The target is antibiotic biosynthesis monooxygenase from Gammaproteobacteria.

Target sequence: MLTIIARPTVDPTQLEKVKAAMLELVMQSRQEEGCLFYELHQDKQQSNRFVFVETWQNKALWKQHMEGEAIRTFNEKISGAIIGFELQEMTKIA

Starting minibinder sequence: SEEERARELLRALRRARRRASSPEERALIDRVIDAVENDPEQRARILRFYSPPQVNIVLSIFAVFLSDEAEEQ

Modelled complex:
């Protein structure tokens, strides 16, 4: 079981477009093979900072997701609008 | 073109390498540069995540993609 934490920082001038695309990505990703959990969180203090919290059955299925149609469509919609990004691979311990 | 985007990405990766503060970051960047230069399949995968002028998305994602190939710890 794999946990992914993805932390995009969005260009504040494109926030509504990117947020809409992120919501579509969440809906599509939840339907994919191996997706156990997929949530989107918005920072209360800096509204252009988001966190995706994801759980996948294994890393191979997460890699398949990253190369899949939902991510491809998302990347096309948001091209140039992500101004910062961090990603963590984690083990769930509780 | 893919070639033009690849040349731009390599320039951005080399800039990031000069600014890198840790051996681990430099090693990751070197692996990504090698993949872009020498592996057409990986080049195509990497370019899908390139959001110019920054390379943070590319580096963050491919750190995870590559971690299971070199697991020694």
């Amino acid at each position: 079981m794999l946990t992914i934490i993805a932390r995009p920082t969005v260009d504040p001038t494109q926030l509504e477009k990117v947020k809409a695309a992120m919501l579509e990505l969440v809906m599509q990703s939840r339907q994919e093979e191996g997706c156990l959990f997929y949530e989107l969180h918005q920072d209360k203090q800096q509204s252009n900072r988001f966190v995706f919290v994801e759980t996948w059955q294994n890393k191979a299925l997460w890699k398949q997701h990253m190369e899949g149609e939902a991510i491809r469509t998302f990347n096309e919609k948001i091209s140039g609008a992500i101004i910062g990004f961090e990603l963590q691979e984690m083990t769930k311990i509780a | 073109s893919e070639e033009e985007r690849a040349r731009e990405l390599l320039r951005a990766l080399r800039r990031a390498r000069r600014r890198a503060s840790s051996p681990e970051e430099r090693a990751l960047i070197d692996r990504v540069i090698d993949a872009v230069e020498n592996d057409p399949e990986q080049r195509a995968r990497i370019l899908r995540f390139y959001s110019p002028p920054q390379v943070n998305i590319v580096l963050s994602i491919f750190a995870v993609f590559l971690s299971d190939e070199a697991e020694e710890q």

All structures and binding effects described here are computed, and none has been confirmed by measurement.

## Mutant 1: Val64Arg and Asp68Tyr

Val64Arg with Asp68Tyr versus the starting design is a tie in predicted binding. Both positions lie in the binder's fourth helix. Arg64 keeps valine's contacts with target Lys59, Trp62 and Glu89, adding a salt bridge to Glu89 and a hydrogen bond to the target's Leu87 backbone. Tyr68, however, gives up aspartate's packing against target Lys59 and its salt bridge to Lys63. The gains and losses may cancel, and the starting design stays.

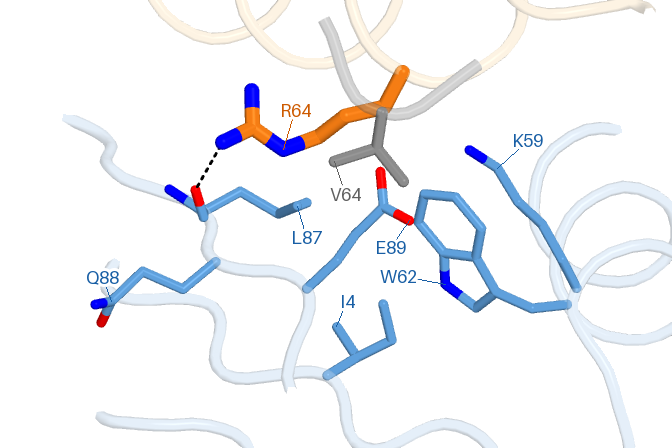
Val64Arg near target Trp62, Leu87 and Glu89, with the old side chain in gray, the new one in orange and target residues in blue. Only one of the repeated predictions is pictured each time, with dashes for its possible hydrogen bonds; a bond that most other predictions lack is treated as absent in the text.

## Mutant 2: Phe49Trp and Asp68Pro

The sequence containing Phe49Trp and Asp68Pro is predicted to bind about as tightly as the start. In the binder's third helix, Phe49 rests against target Met66 and Ile71, whereas the larger tryptophan only grazes Met66 and Asn75. Binder Pro68 has no lasting target contact. This second tie without Asp68 suggests that its salt bridge is dispensable. Neither replacement is kept.

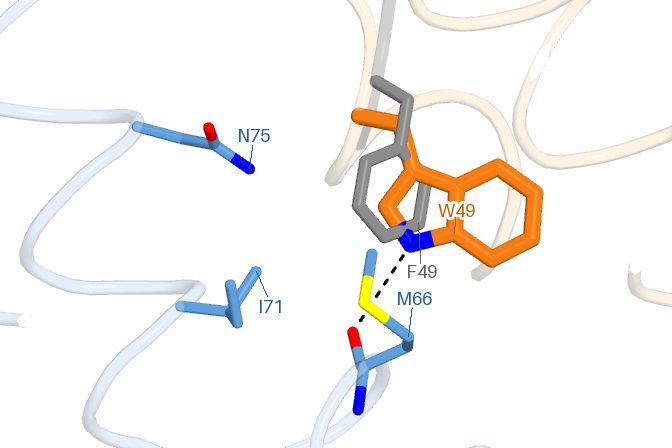
Phe49Trp beside target Met66, Ile71 and Asn75.

## Mutant 3: Ser60Gln and Phe65Glu

Consider Ser60Gln and Phe65Glu, both in the fourth helix. Together they help predicted binding. Binder Ser60 touches only target Phe85, while the longer glutamine also reaches Glu86 and hydrogen bonds to the Leu87 backbone. Binder Asn56 gains a bond to the same target strand, at the Phe85 backbone.

Binder Glu65 keeps phenylalanine's contacts with target Trp62 and Lys63 but loses Met66, and binder Arg45 loses its salt bridge to target Glu67. The new strand bonds plausibly outweigh these losses, though neither replacement is tested alone here. This becomes the best design so far.

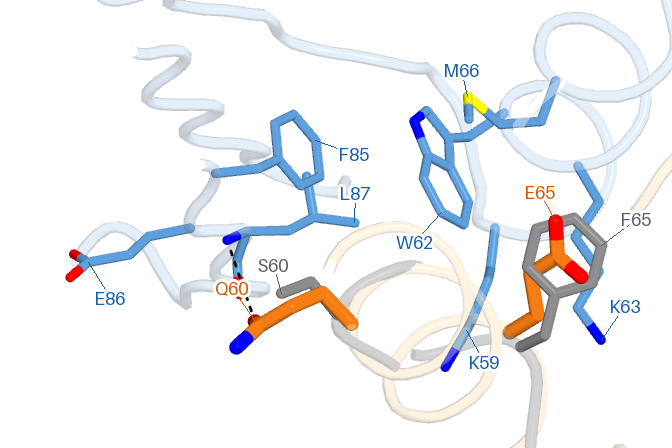
Ser60Gln and Phe65Glu with target Trp62, Lys63, Met66, Phe85, Glu86 and Leu87.

## Mutant 4: Arg48Asn and Ser51Ala

Arg48Asn with Ser51Ala is unfavorable for predicted binding. In the best design so far, Arg48 in the third helix lies against target Arg72, and Ser51 in the following loop hydrogen bonds to the target's Ile82 backbone. Asparagine has less reach and alanine has no hydroxyl, which could cost both contacts, but the mutant cannot be placed reliably on the target. Both replacements are dropped.

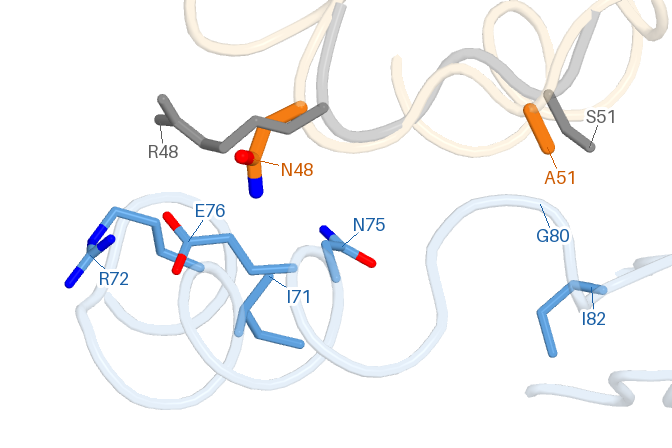
Arg48Asn and Ser51Ala laid onto the earlier design's pose, near target Arg72, Asn75 and Ile82.

## Mutant 5: Arg45Met and Ser67Thr

Set Arg45Met and Ser67Thr against the best design so far, and the predicted advantage stays with the existing design. Binder Arg45 leans on target Glu67, a contact methionine does not hold. Binder Ser67 hydrogen bonds to target Lys59 and Glu89, while threonine only brushes them, perhaps because its extra methyl group turns the hydroxyl aside. Either loss could matter, and the pair is discarded.

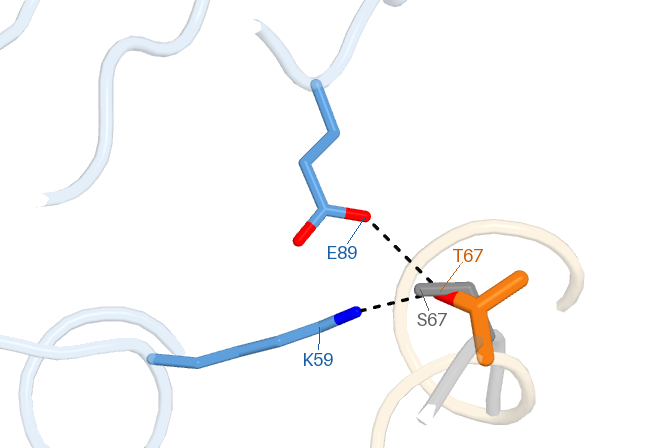
Ser67Thr with target Lys59 and Glu89.

## Mutant 6: Ile61Phe

The sequence containing Ile61Phe is predicted to bind far more loosely. Ile61, in the binder's fourth helix, fits against Met66 on the target's helix and Leu87 on its strand. Phenylalanine is also hydrophobic, so the likely problem is fitting a larger, rigid ring into that space. No dependable model of the complex is available to confirm this. Ile61 stays.

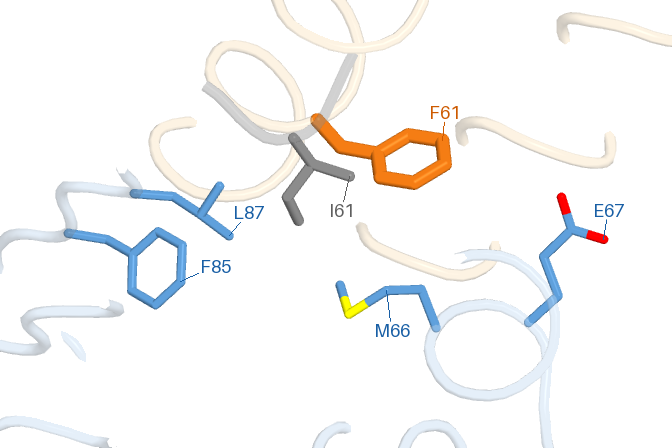
Ile61Phe among target Met66, Glu67, Phe85 and Leu87.

## Mutant 7: Gln42Asn and Gln54Phe

Take Gln42Asn together with Gln54Phe. The pair badly hurts predicted binding and is not kept. Binder Gln42, in the third helix, only skims target Glu67, and Gln54, in the binder's loop, makes similarly light contact with target Ile82 and Ile83. The mutant's position on the target is uncertain, and such slight contacts do not explain so large a drop.

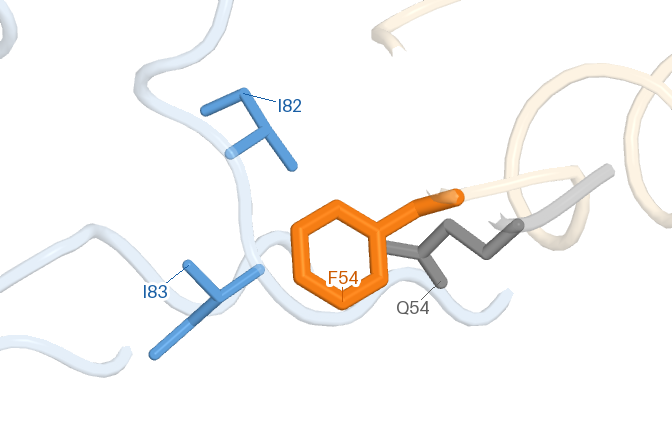
Gln54Phe next to target Ile82 and Ile83.

## Mutant 8: Gln54Arg and Ser67Ala

Gln54Arg with Ser67Ala is strongly unfavorable for computed binding. Alanine cannot make the hydrogen bonds from binder Ser67's hydroxyl to target Lys59 and Glu89, and arginine would bring a charge near the hydrophobic target residues Ile82 and Ile83. Both explanations are tentative, since no trustworthy bound structure emerges. The best design so far is unchanged.

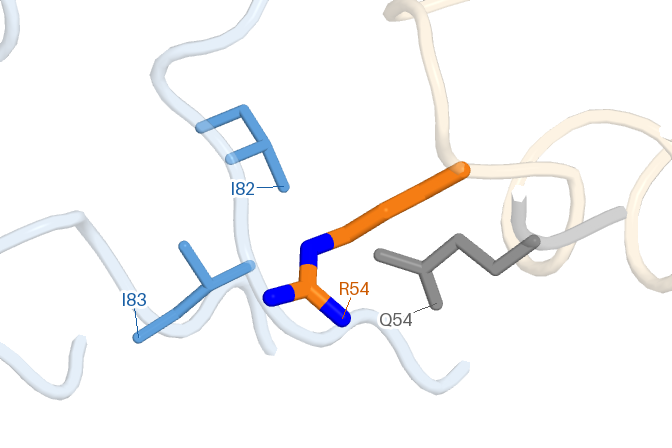
Gln54Arg next to target Ile82 and Ile83.

## Mutant 9: Glu65Trp

Glu65Trp versus the best design so far gives a large predicted advantage to the mutant. Tryptophan keeps glutamate's packing against target Trp62 and Lys63 and the backbone hydrogen bond to Lys63, then extends over target Met66 and Glu67. Its broad ring probably covers this helical surface better than a small, charged side chain can.

Nearby, binder Arg45 regains its salt bridge to target Glu67, and binder Arg48 moves its packing from target Arg72 to Glu67. Trp65 is carried forward.

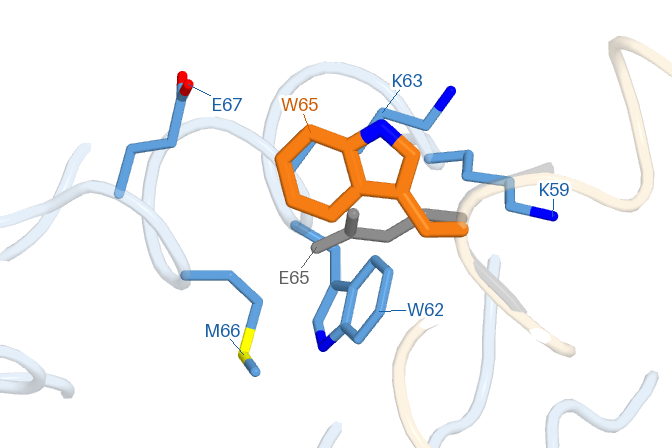
Glu65Trp with target Trp62, Lys63, Met66 and Glu67.

## Mutant 10: Ile57Tyr and Gln60Leu

The sequence containing Ile57Tyr and Gln60Leu is expected to bind much more loosely. Binder Ile57 normally sits against target Ile82 and Phe85, but the binder shifts and Tyr57 meets target Met66, Ile71, Arg72 and Asn75 instead. Binder Leu60 cannot make glutamine's hydrogen bond to the target's Leu87 backbone, and the bond from binder Asn56 to target Phe85 also goes. The new contacts apparently cannot replace this hold on the strand, and neither replacement is retained.

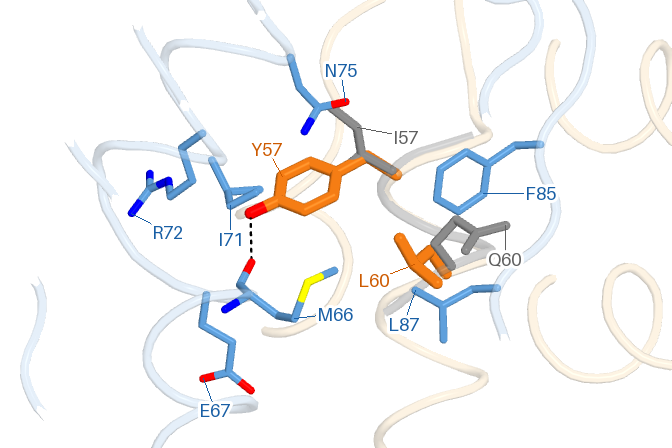
Ile57Tyr and Gln60Leu, with the old binder laid onto the new pose, near target Met66, Ile71, Phe85 and Leu87.

## Mutant 11: Val64Tyr

Next comes Val64Tyr. It greatly hurts predicted binding, leaving no reliable bound arrangement. The binder's compact Val64 nestles against target Trp62, Leu87 and Glu89. Because flexible arginine is accommodated here in mutant 1, the difficulty may be tyrosine's wide, rigid ring more than its length. Val64 stays.

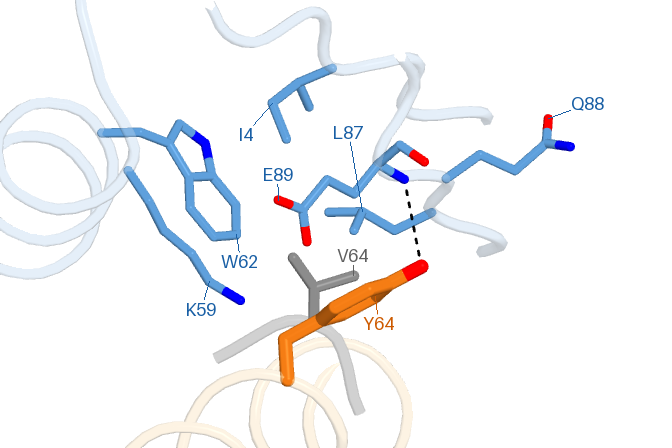
Val64Tyr among target Ile4, Trp62, Leu87 and Glu89.

## Mutant 12: Arg45Lys and Gln60Leu

Arg45Lys with Gln60Leu is highly unfavorable for predicted binding and is set aside. Lysine preserves the positive charge that binder Arg45 offers target Glu67, whereas leucine removes the amide that bonds to the target's Leu87 backbone. Gln60Leu appears in a second large loss, making it the likelier cause, but it is not isolated and this complex cannot be modelled with confidence.

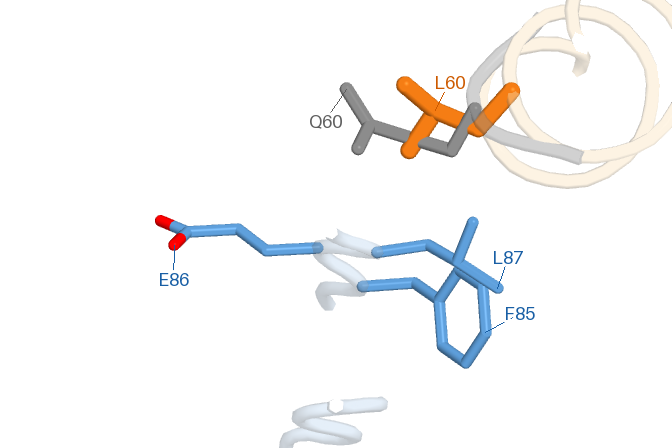
Gln60Leu beside target Phe85, Glu86 and Leu87.

## Mutant 13: Arg45Leu and Arg48Gln

Comparing Arg45Leu plus Arg48Gln with the best design so far, the predicted advantage goes to the mutant. Binder Leu45 still touches target Glu67, without the salt bridge. Binder Gln48 gives up arginine's bonds to the target backbone at Glu67 and Gly68, keeps its own backbone bond to target Asn75, and settles against target Arg72. Arg48 places a positive charge close to that arginine, so relief of repulsion may outweigh the lost bonds. Both replacements are carried forward.

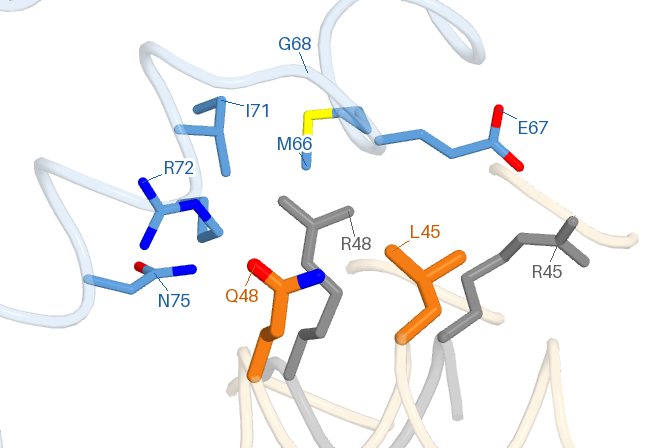
Arg45Leu and Arg48Gln with target Glu67, Gly68, Arg72 and Asn75.

## Mutant 14: Leu66Phe and Glu72Ala

The sequence containing Leu66Phe and Glu72Ala is predicted to bind more tightly. Both positions are in the binder's fourth helix, and neither holds a target contact before or after, so the contacts do not explain the gain. An effect on the binder's own fold or charge is possible. The mutant becomes the best design so far.

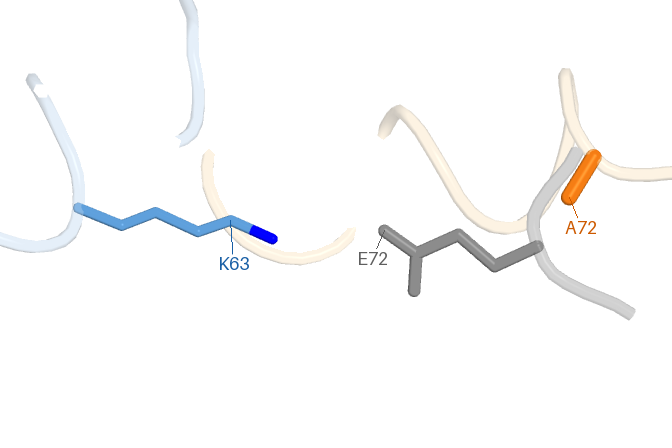
Glu72Ala with target Lys63.

## Mutant 15: Phe49Leu and Trp65Leu

Now consider Phe49Leu and Trp65Leu. Together they sharply reduce predicted binding. Binder Phe49 covers target Met66, Ile71 and Asn75, while leucine only just reaches Asn75. Binder Leu65 touches target Trp62 and Lys63 but lacks tryptophan's reach to Met66 and Glu67 and the backbone bond to Lys63. Both positions thus let go of target Met66, suggesting that leucines are too small to cover this patch. The aromatic residues stay.

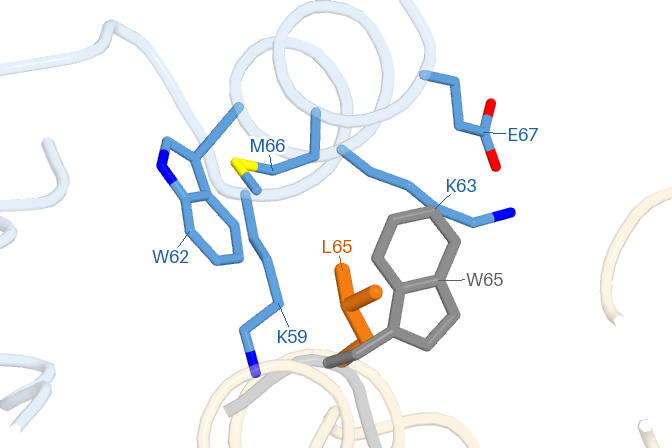
Trp65Leu with target Trp62, Lys63, Met66 and Glu67.

## Mutant 16: Ile57Trp and Val64Ile

Ile57Trp with Val64Ile is unfavorable for modelled binding. Each larger side chain keeps its old partners and adds one, target Ile78 for Trp57 and target Ile4 for Ile64. Elsewhere, binder Gln48 and Gln54 lose their hydrogen bonds to target Asn75 and Ile82, and binder Trp65 leaves target Met66. The added bulk may disturb the wider fit, and the pair is not adopted.

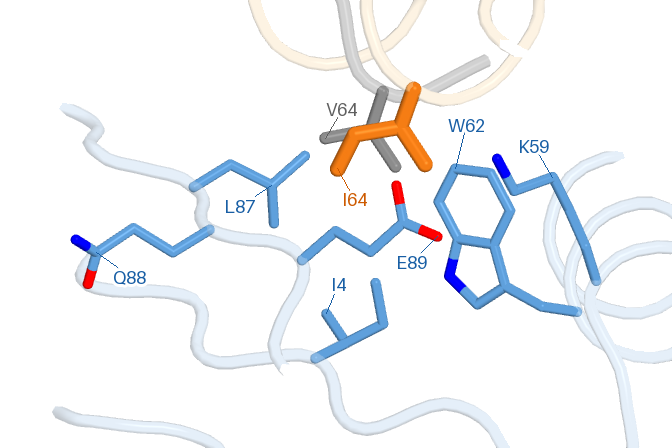
Val64Ile among target Ile4, Trp62, Leu87 and Glu89.

## Mutant 17: Trp65Glu

For Trp65Glu versus the best design so far, predicted binding favors the existing design. Glutamate touches target Trp62 and Lys63 and keeps the backbone hydrogen bond, but loses target Met66 and Glu67. This reversal of mutant 9 supports the idea that tryptophan's wider coverage matters. Trp65 is retained.

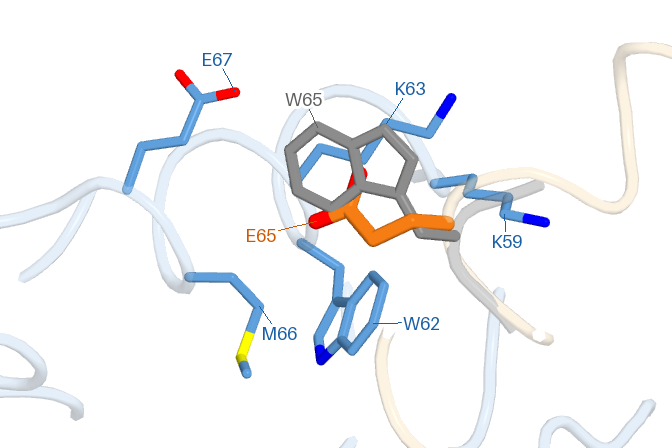
Trp65Glu with target Trp62, Lys63, Met66 and Glu67.

## Mutant 18: Gln48Met and Gln54Asn

The sequence containing Gln48Met and Gln54Asn is predicted to bind with roughly unchanged tightness. Binder Met48 lies against target Arg72 and Asn75 in place of the backbone bond to Asn75. The binder's shorter Asn54 loses glutamine's hydrogen bond to the target's Ile82 backbone. The packing may offset these losses, or the bonds may contribute little. Neither replacement is kept.

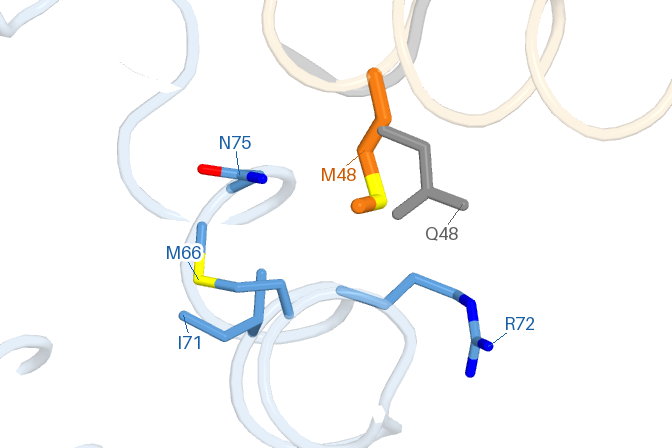
Gln48Met near target Met66, Ile71, Arg72 and Asn75.

## The final design

The best design overall is mutant 14, which carries Arg45Leu, Arg48Gln, Ser60Gln, Phe65Trp (by way of glutamate), Leu66Phe and Glu72Ala. It is predicted to bind far better than the start, with a confidently modelled interface.

Final sequence: SEEERARELLRALRRARRRASSPEERALIDRVIDAVENDPEQRALILQFYSPPQVNIVLQIFAVWFSDEAEAQ

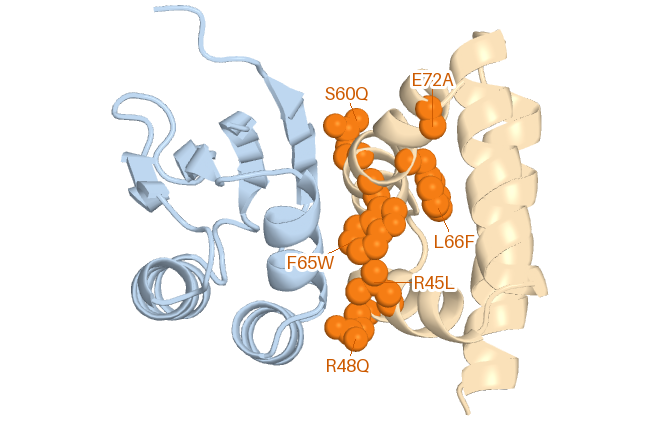
The final complex, with the target in pale blue, the binder in pale orange and side chains that differ from the start as orange spheres.

## What this target wants from a binder

The predictions favor aromatic side chains over the target's helical surface around Met66, supplied by binder Phe49 and Trp65, with the clearest evidence for tryptophan. Toward target Ile82, Phe85 and Leu87, they favor compact, branched hydrophobic residues at binder positions 57, 61 and 64. Every mutant with an aromatic ring at one of those three positions has weaker predicted binding.

The favored polar contacts run from binder Asn56 and Gln60 to the target's strand backbone, and from binder Ser67 to target Lys59 and Glu89. Leucine at 60, and threonine or alanine at 67, look best avoided, although each appears only alongside another replacement. The same caution applies to phenylalanine or arginine at binder position 54.

Near target Glu67 and Arg72, the predictions prefer binder Leu45 and Gln48 together to two arginines, but mutants 4 and 5 suggest that removing a charge is not enough by itself. The salt bridges from binder positions 45 and 68 appear expendable, whereas close hydrophobic fit and the hydrogen bonds to the strand seem worth preserving.